# Designing a minibinder against an Hsp20/alpha crystallin family protein

This site on an Hsp20/alpha crystallin family protein mixes oily side chains with charged ones and with exposed backbone. A binder must cover the nonpolar surface while giving nearby polar groups either a partner or access to water. All structures and binding effects here are computed estimates, untested by experiment.

Target sequence: MQEVKEKNRYITSPEVCSWADDESEIYKIEIQLPGVEKEEIKLKMHEDSFFVKGETTDTVYIGSFAICCPVKPEETKATYKQGLLKIEVPFKESEYKTVDVKIE

Starting binder, 80 residues: PEEEEELLVRFEVTDEEELDKLLDVVLELVEEFPIYHIQFIAHTLDDGSYRIDIYSDGDEELIQEIIDFLKERGMEVEEQ

This is the structural model for those sequences.
């Protein structure tokens, strides 16, 4: 037996900031995961949401978050440095139709 | 009509082994279900205990599937 109960962990949802870059049509997300090693990060991207988990010996960051506009999850780029996970994902191109409307 | 998602289940544990089990179950849930219908909020309470709340805006069928999934993995779930 080598479990030690000297210290409880802390669990929380991480801090997230996100915004759209109008010129590049890229949705940008920054997630603060202080102390988490890159190998301990789990990130799942969907068209309108994402899930993130990161763990240290003392802290578990876990949460799910909505994305305001549909994205292309398969084109996600993620980089991690010094506790900051930076995500860039293109918005999904819409198949909107534009029509001229006759006024009667 | 109501805009707020409903609390589906609240887990509160103090034991580290129970927390590990709960976290494993949450990861499995994320893999098995559409995550945009399920929101997770994690808290550490003032007394040091752990709380994970699971919210859903899914229909009754999805909610029952989630509850069954949790029960199959030994989680205590009170229905409605």
């Amino acid at each position: 037996m080598q479990e030690v109960k000297e210290k409880n962990r802390y669990i929380t949802s991480p801090e997230v900031c996100s915004w759209a870059d109008d010129e590049s049509e890229i949705y940008k997300i920054e997630i603060q995961l202080p102390g988490v090693e890159k190998e301990e990060i789990k990130l799942k991207m969907h068209e309108d949401s994402f899930f993130v988990k990161g763990e240290t010996t003392d802290t578990v960051y876990i949460g799910s978050f909505a994305i305001c506009c549909p994205v292309k999850p398969e084109e996600t780029k993620a980089t991690y440095k010094q506790g900051l996970l930076k995500i860039e994902v293109p918005f999904k191109e819409s198949e909107y139709k534009t029509v001229d409307v006759k006024i009667e | 009509p109501e805009e707020e998602e409903e609390l589906l289940v609240r887990f509160e544990v103090t034991d580290e082994e129970e927390l590990d089990k709960l976290l494993d179950v949450v990861l499995e849930l994320v893999e098995e279900f559409p995550i945009y219908h399920i929101q997770f909020i994690a808290h550490t309470l003032d007394d040091g205990s752990y709380r994970i709340d699971i919210y859903s805006d899914g229909d009754e069928e999805l909610i029952q599937e989630i509850i069954d999934f949790l029960k199959e993995r030994g989680m205590e779930v009170e229905e409605q």

The binder's first helix lays L19, L23, V26, L27 and V30 across a surface that includes target I11, V60, I62 and F51. Binder E16 and D20 form salt bridges with target R9, as binder E31 does with target K42 and K44. The binder's second strand hydrogen-bonds to target I11 and S64.

Each candidate makes replacements in the best binder so far, called the parent, and is compared with it.

## The first helix and neighboring strands

Had the binder carried E16Y/A42T, would it hold the target more firmly? No, the predicted hold is far weaker. In the parent, E16 pairs with target R9, and A42 rests against target I11 and T12. Losing the charge or crowding the strand could be responsible, but the candidate has no reliable modeled placement to inspect.

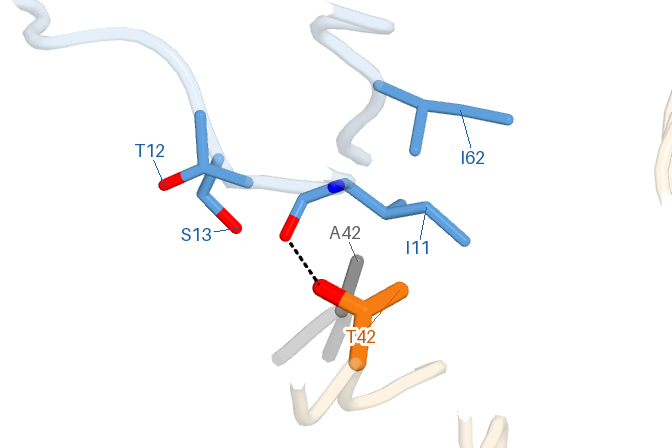
Binder A42T is shown near target I11, T12, S13 and I62, with the old side chain gray, the new one orange and target residues blue. Each close-up shows one of several predicted models, with close polar atoms joined by dashes; a bond that most other predictions lack is treated as absent in the text.

Would L19V/E31Q hurt how the binder sticks? Yes, it is predicted to hurt badly, and no convincing complex emerges. Valine shortens a side chain that meets target R9 and I11, while glutamine removes the charge facing target K42 and K44. This pair alone cannot apportion the loss.

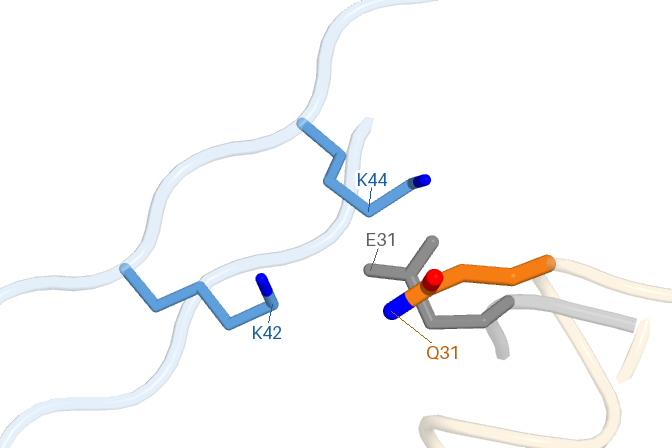
Binder E31Q is shown near target K42 and K44, with the candidate laid onto the parent's pose.

Does Q39E/Y50R reduce the binder's hold? No, the predicted hold becomes firmer, and this candidate becomes the parent. Binder position 39 only grazes target S64, before and after. R50 keeps the tyrosine's contact with target I11 and hydrogen bond to the target R9 backbone, while its packing moves from target R9 to N8. A flexible polar side chain may suit this loop, though neither replacement is tested alone.

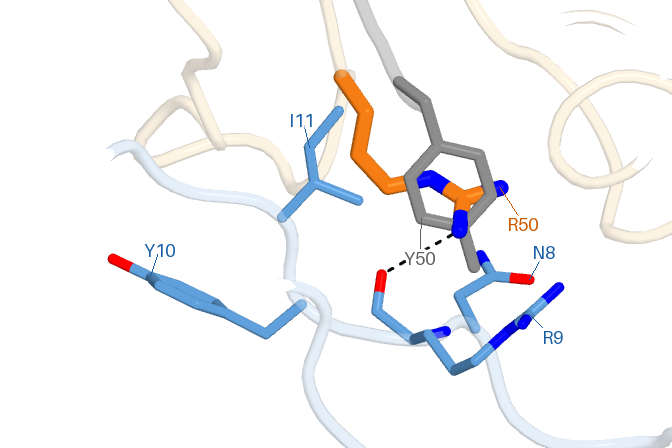
Binder Y50R is shown near target N8, R9, Y10 and I11.

Is the effect of E17D/L19A/L27A/F40P on affinity positive, negative or null? Strongly negative, by prediction, with no dependable binding geometry. Binder E17 has no steady contact to lose, but the alanines trim leucines that cover target I11 and F51. Proline also lacks the amide hydrogen used in strand pairing, which may disrupt binder position 40's bonding to target S64.

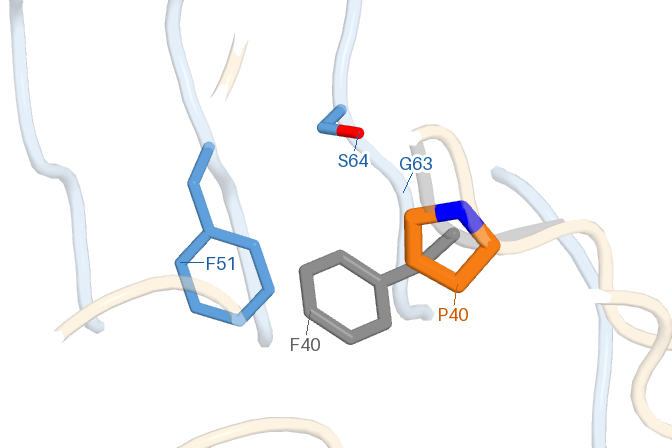
Binder F40P is shown near target F51, G63 and S64.

## The loop and the second strand

With Y36K/F40L, would the binder hold more firmly? No, the model suggests less firmly. Binder K36 trades the tyrosine's contact with target H46 for a salt bridge to target D48 and backbone bonds to target F65 and A66. The binder shifts, and L40 meets target I62 without the former bonding to target S64. The new bonds apparently fail to repay those lost.

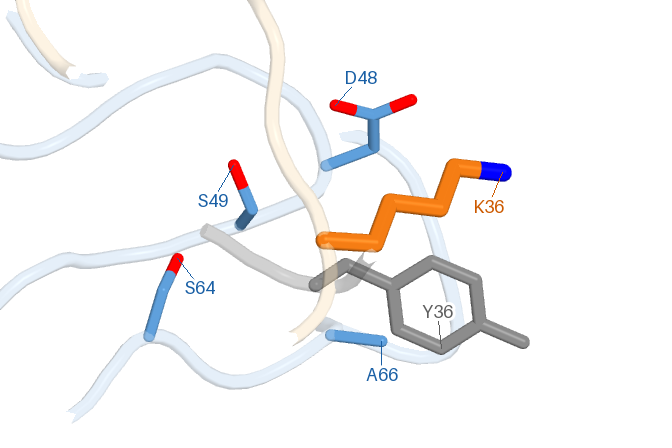
Binder Y36K is shown near target D48, S49, S64 and A66, with the parent laid onto the new pose.

Would V25T/F40V/R50L/M75L hurt binding? Yes, it is predicted to hurt. Binder positions 25 and 75 make no steady target contact, and V40 retains backbone pairing with target S64. L50 still touches target I11 but loses the contact with target N8 and the bond to the target R9 backbone, a plausible cost of removing a polar tip.

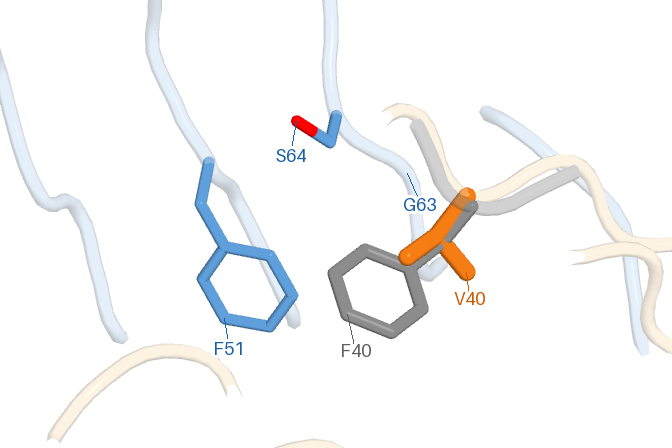
Binder F40V is shown near target F51, G63 and S64.

Does L19V/D20F/I35R/T44V loosen the hold? Yes, the predicted hold is greatly reduced. Binder D20 gives up the charge that pairs with target R9, T44 loses its hydroxyl beside target I11, and R35 brings positive charge toward target K44. All are possible costs, but the binder's placement is too uncertain to confirm any.

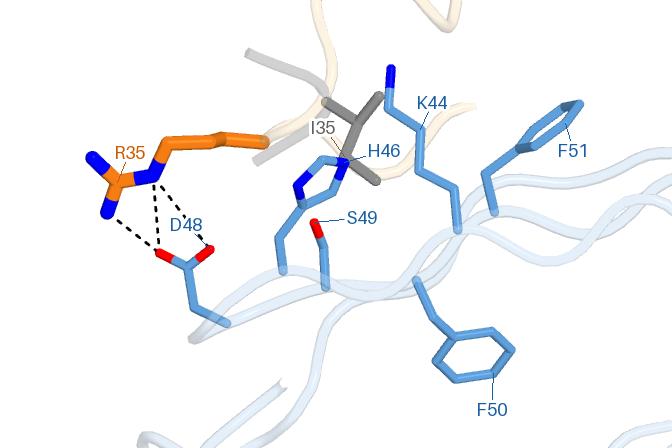
Binder I35R is shown near target K44, H46, D48 and F50.

Is the effect of I35K/I52Q positive, negative or null? Strongly negative for predicted affinity. Binder position 35 leaves target K44, H46 and F50 for D48, while position 52 exchanges packing against target I11 for a hydrogen bond to its backbone. The whole binder shifts, suggesting that one or both isoleucines help seat it.

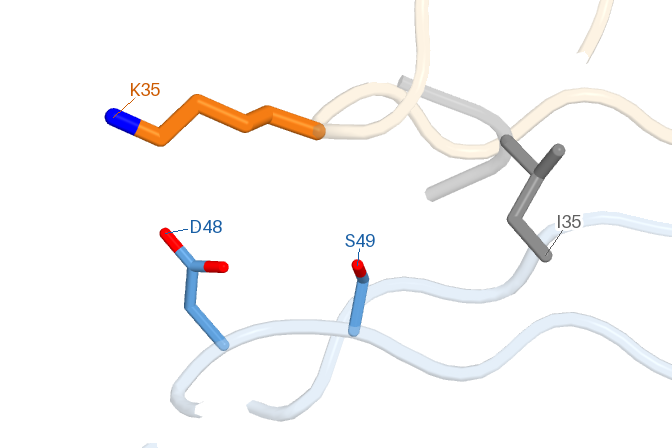
Binder I35K is shown near target D48 and S49, with the parent laid onto the new pose.

Had the binder carried E39K/A42K, would its grip be firmer? No, it is expected to be weaker. Binder position 39 still only brushes target S64. K42 reaches target I62 but loses alanine's backbone pairing with target S13, so a long side chain may keep the strands from fitting closely.

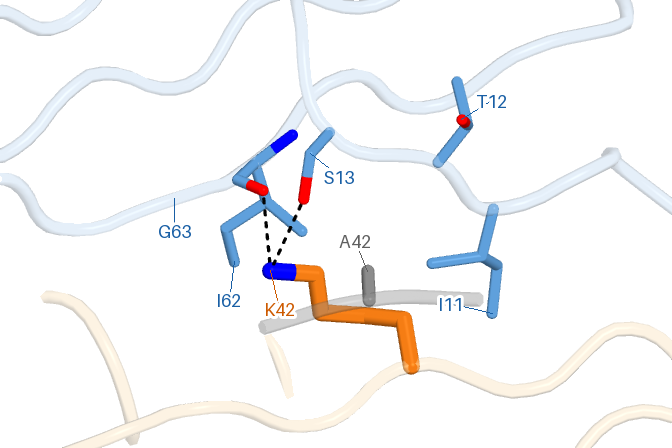
Binder A42K is shown near target I11, T12, S13 and I62.

## The helix face and its surroundings

Would L19V/L23I hurt how the binder sticks? Yes, weaker binding is predicted. Binder I23 retains leucine's contacts with target K53 and V60, whereas V19 scarcely reaches target R9 and I11. The shorter side chain at 19 is the likelier cause.

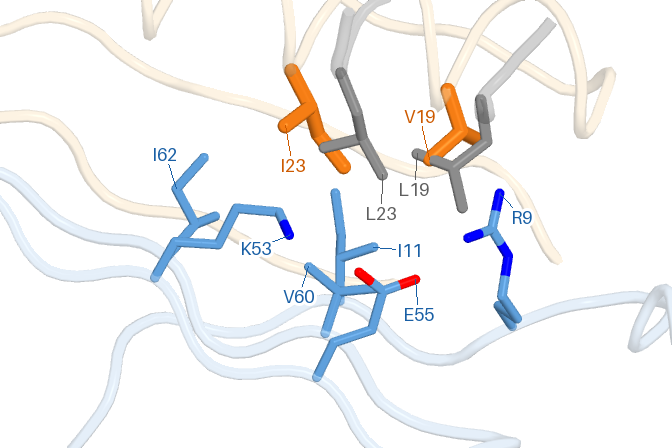
Binder L23I and L19V are shown near target R9, I11, K53 and V60.

Does E16D/V30M/I35V/I52S reduce the hold? Yes, the computed hold falls sharply. Binder D16 preserves the salt bridge to target R9, and M30 still meets target F51, though no longer K44. The smaller V35 loses its packing around target H46, and S52 hardly reaches target I11. Reduced nonpolar coverage may explain the result, along with lost backbone pairing at target S64.

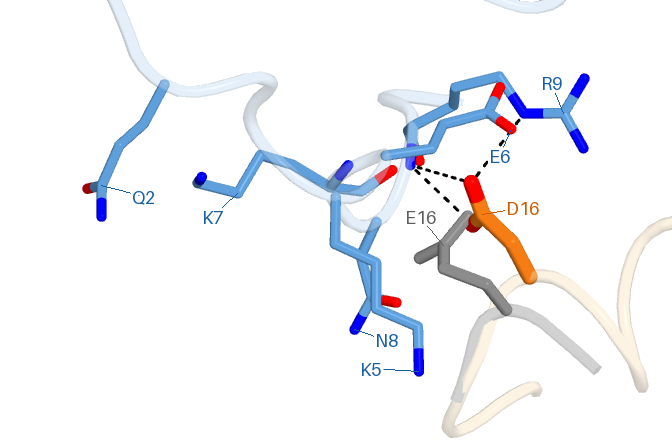
Binder E16D is shown near target K7, N8 and R9.

Is the effect of E31Q/F40L on affinity positive, negative or null? About null in the prediction, so the parent stays. Binder Q31 touches target K44 without the former salt bridges, while L40 moves from target F51 to I62 and keeps its backbone pairing with target S64. Neither the acid nor the ring seems essential, although opposing effects could cancel.

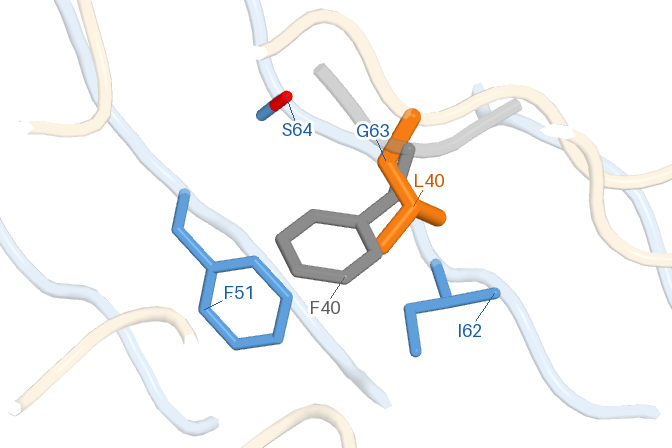
Binder F40L is shown near target F51, I62 and S64.

With E16L alone, would the binder hold more firmly? No, less firmly, according to the model. Leucine lies against target K7 and R9 but cannot reproduce glutamate's salt bridge or its hydrogen bond to the target R9 backbone. Nonpolar contact appears to be a poor substitute here.

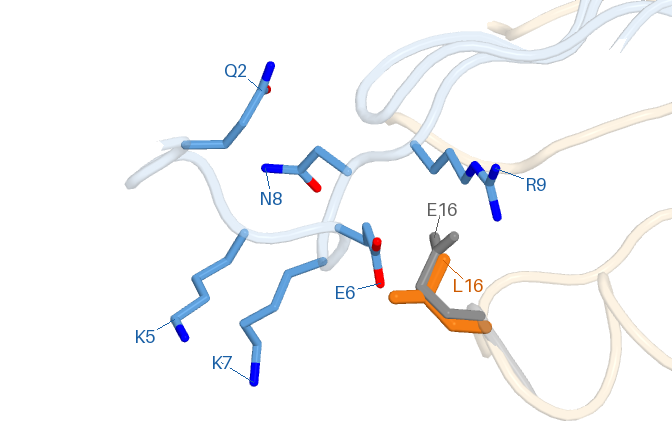
Binder E16L is shown near target K7, N8 and R9.

Would E16W/I35Y/E39D/F40T hurt binding? Yes, it is expected to hurt. Binder D39 and T40 add hydrogen bonds to target A66 and S64, respectively, but the binder shifts. Both salt bridges to target R9 disappear, binder L19 loses its packing, and Y35 only skims target D48. These losses seem to outweigh the gains.

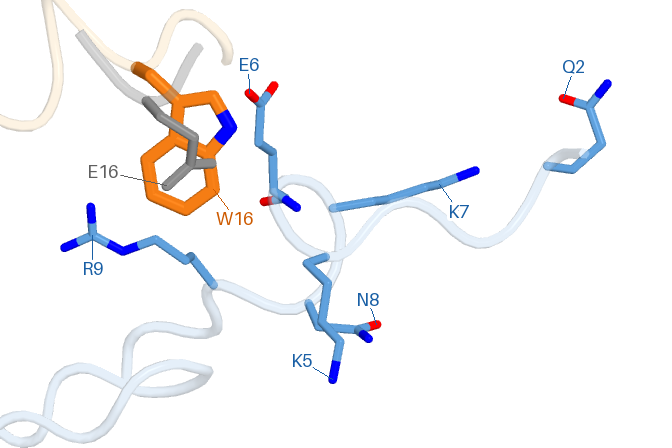
Binder E16W is shown near target E6, K7, N8 and R9.

Does E16G/V26M/Y36A/I52K weaken the hold? Yes, the predicted hold is far weaker, with no trustworthy bound arrangement. Glycine removes the acid facing target R9 and tends to destabilize helices, while lysine puts charge where the parent covers target I11. The other replacements alter side chains that meet target F51, I62 and H46, so the cause remains unresolved.

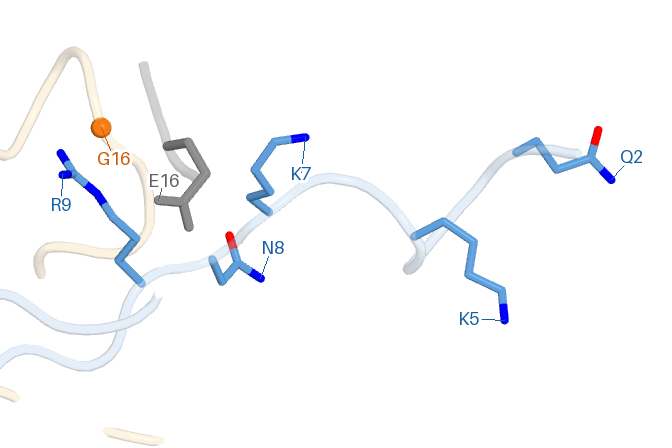
Binder E16G is shown near target K7, N8 and R9.

## The strand edge and the adjoining helix

Is the effect of F40V alone positive, negative or null? Positive for predicted affinity, making this the new parent. Valine gives up the ring's contact with target F51 but keeps backbone bonding to target S64. Its preference for strands may help, since the contacts offer no clear explanation. The earlier loss with V25T/F40V/R50L/M75L therefore probably arises from the accompanying replacements.

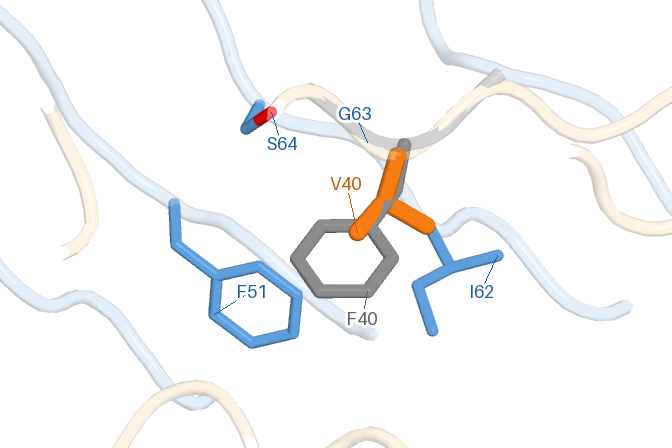
Binder F40V is shown near target F51, I62, G63 and S64.

Had this parent carried E16Q, would it hold more firmly? No, the predicted hold weakens. Glutamine still touches target R9 but loses both the salt bridge and the bond to its backbone. Because the side chains are similar in size, the comparison points to the value of negative charge.

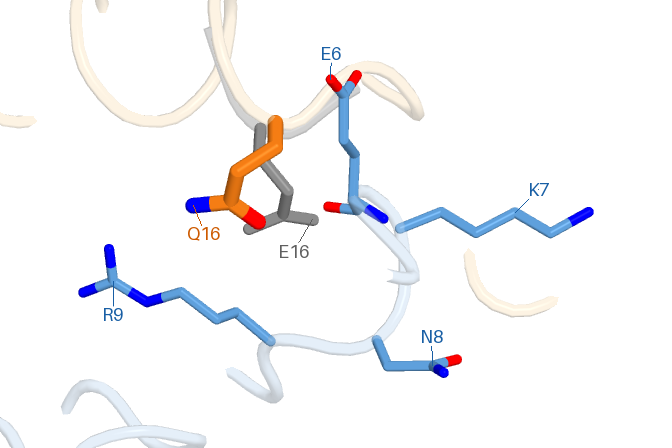
Binder E16Q is shown near target E6, K7, N8 and R9.

Would L27E/P34A/H37A/I41Y hurt how the binder sticks? No, it is actually predicted to help, and all four replacements are kept. Binder E27 retains contact with target F51 and adds a salt bridge to target K42, suiting a boundary between oily and charged surface. A34 gains contact with target H46, and Y41 settles against target F65, whereas isoleucine only grazes target S13. Binder position 37 still has no steady contact. No single replacement can take the credit.

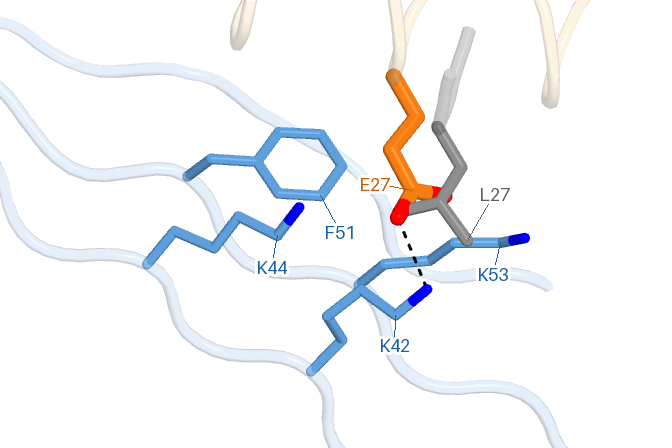
Binder L27E is shown near target K42, K44, F51 and K53.

## The whole interface

The best design carries L27E/P34A/H37A/Q39E/F40V/I41Y/Y50R. It has a confidently modeled interface and is predicted to bind far better than the starting binder.

Final sequence: PEEEEELLVRFEVTDEEELDKLLDVVEELVEEFAIYAIEVYAHTLDDGSRRIDIYSDGDEELIQEIIDFLKERGMEVEEQ

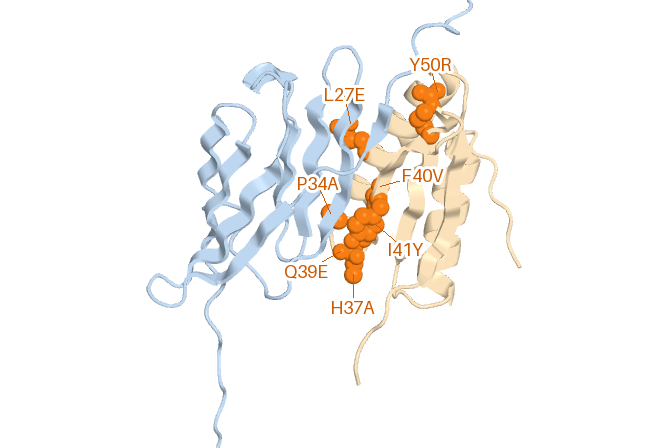
The final complex shows the target in pale blue and the binder in pale orange, with side chains that differ from the start as orange spheres.

Around target R9 and I11, the predictions favor acids beside nonpolar packing. Binder E16 has the clearest support, since both leucine and glutamine fare worse as lone replacements. Evidence from combined replacements also favors acidic D20, full-length L19 and I52, and long, polar R50.

Along the binder's second strand, they favor preserving backbone pairing from V40, A42 and T44 to target S64, S13 and I11. Valine outperforms phenylalanine at 40, and position 42 seems best kept small. Binder L23 and V30 supply oily contact with target V60, I62 and F51, while E27, A34 and Y41 are supported only as part of a group. The charge at binder position 31 appears negotiable.

The predictions argue against neutralizing binder position 16 and, more tentatively, against shortening L19, replacing I35, making I52 polar or putting proline at 40. New polar contacts are unlikely to pay if they pull the binder away from its existing ones.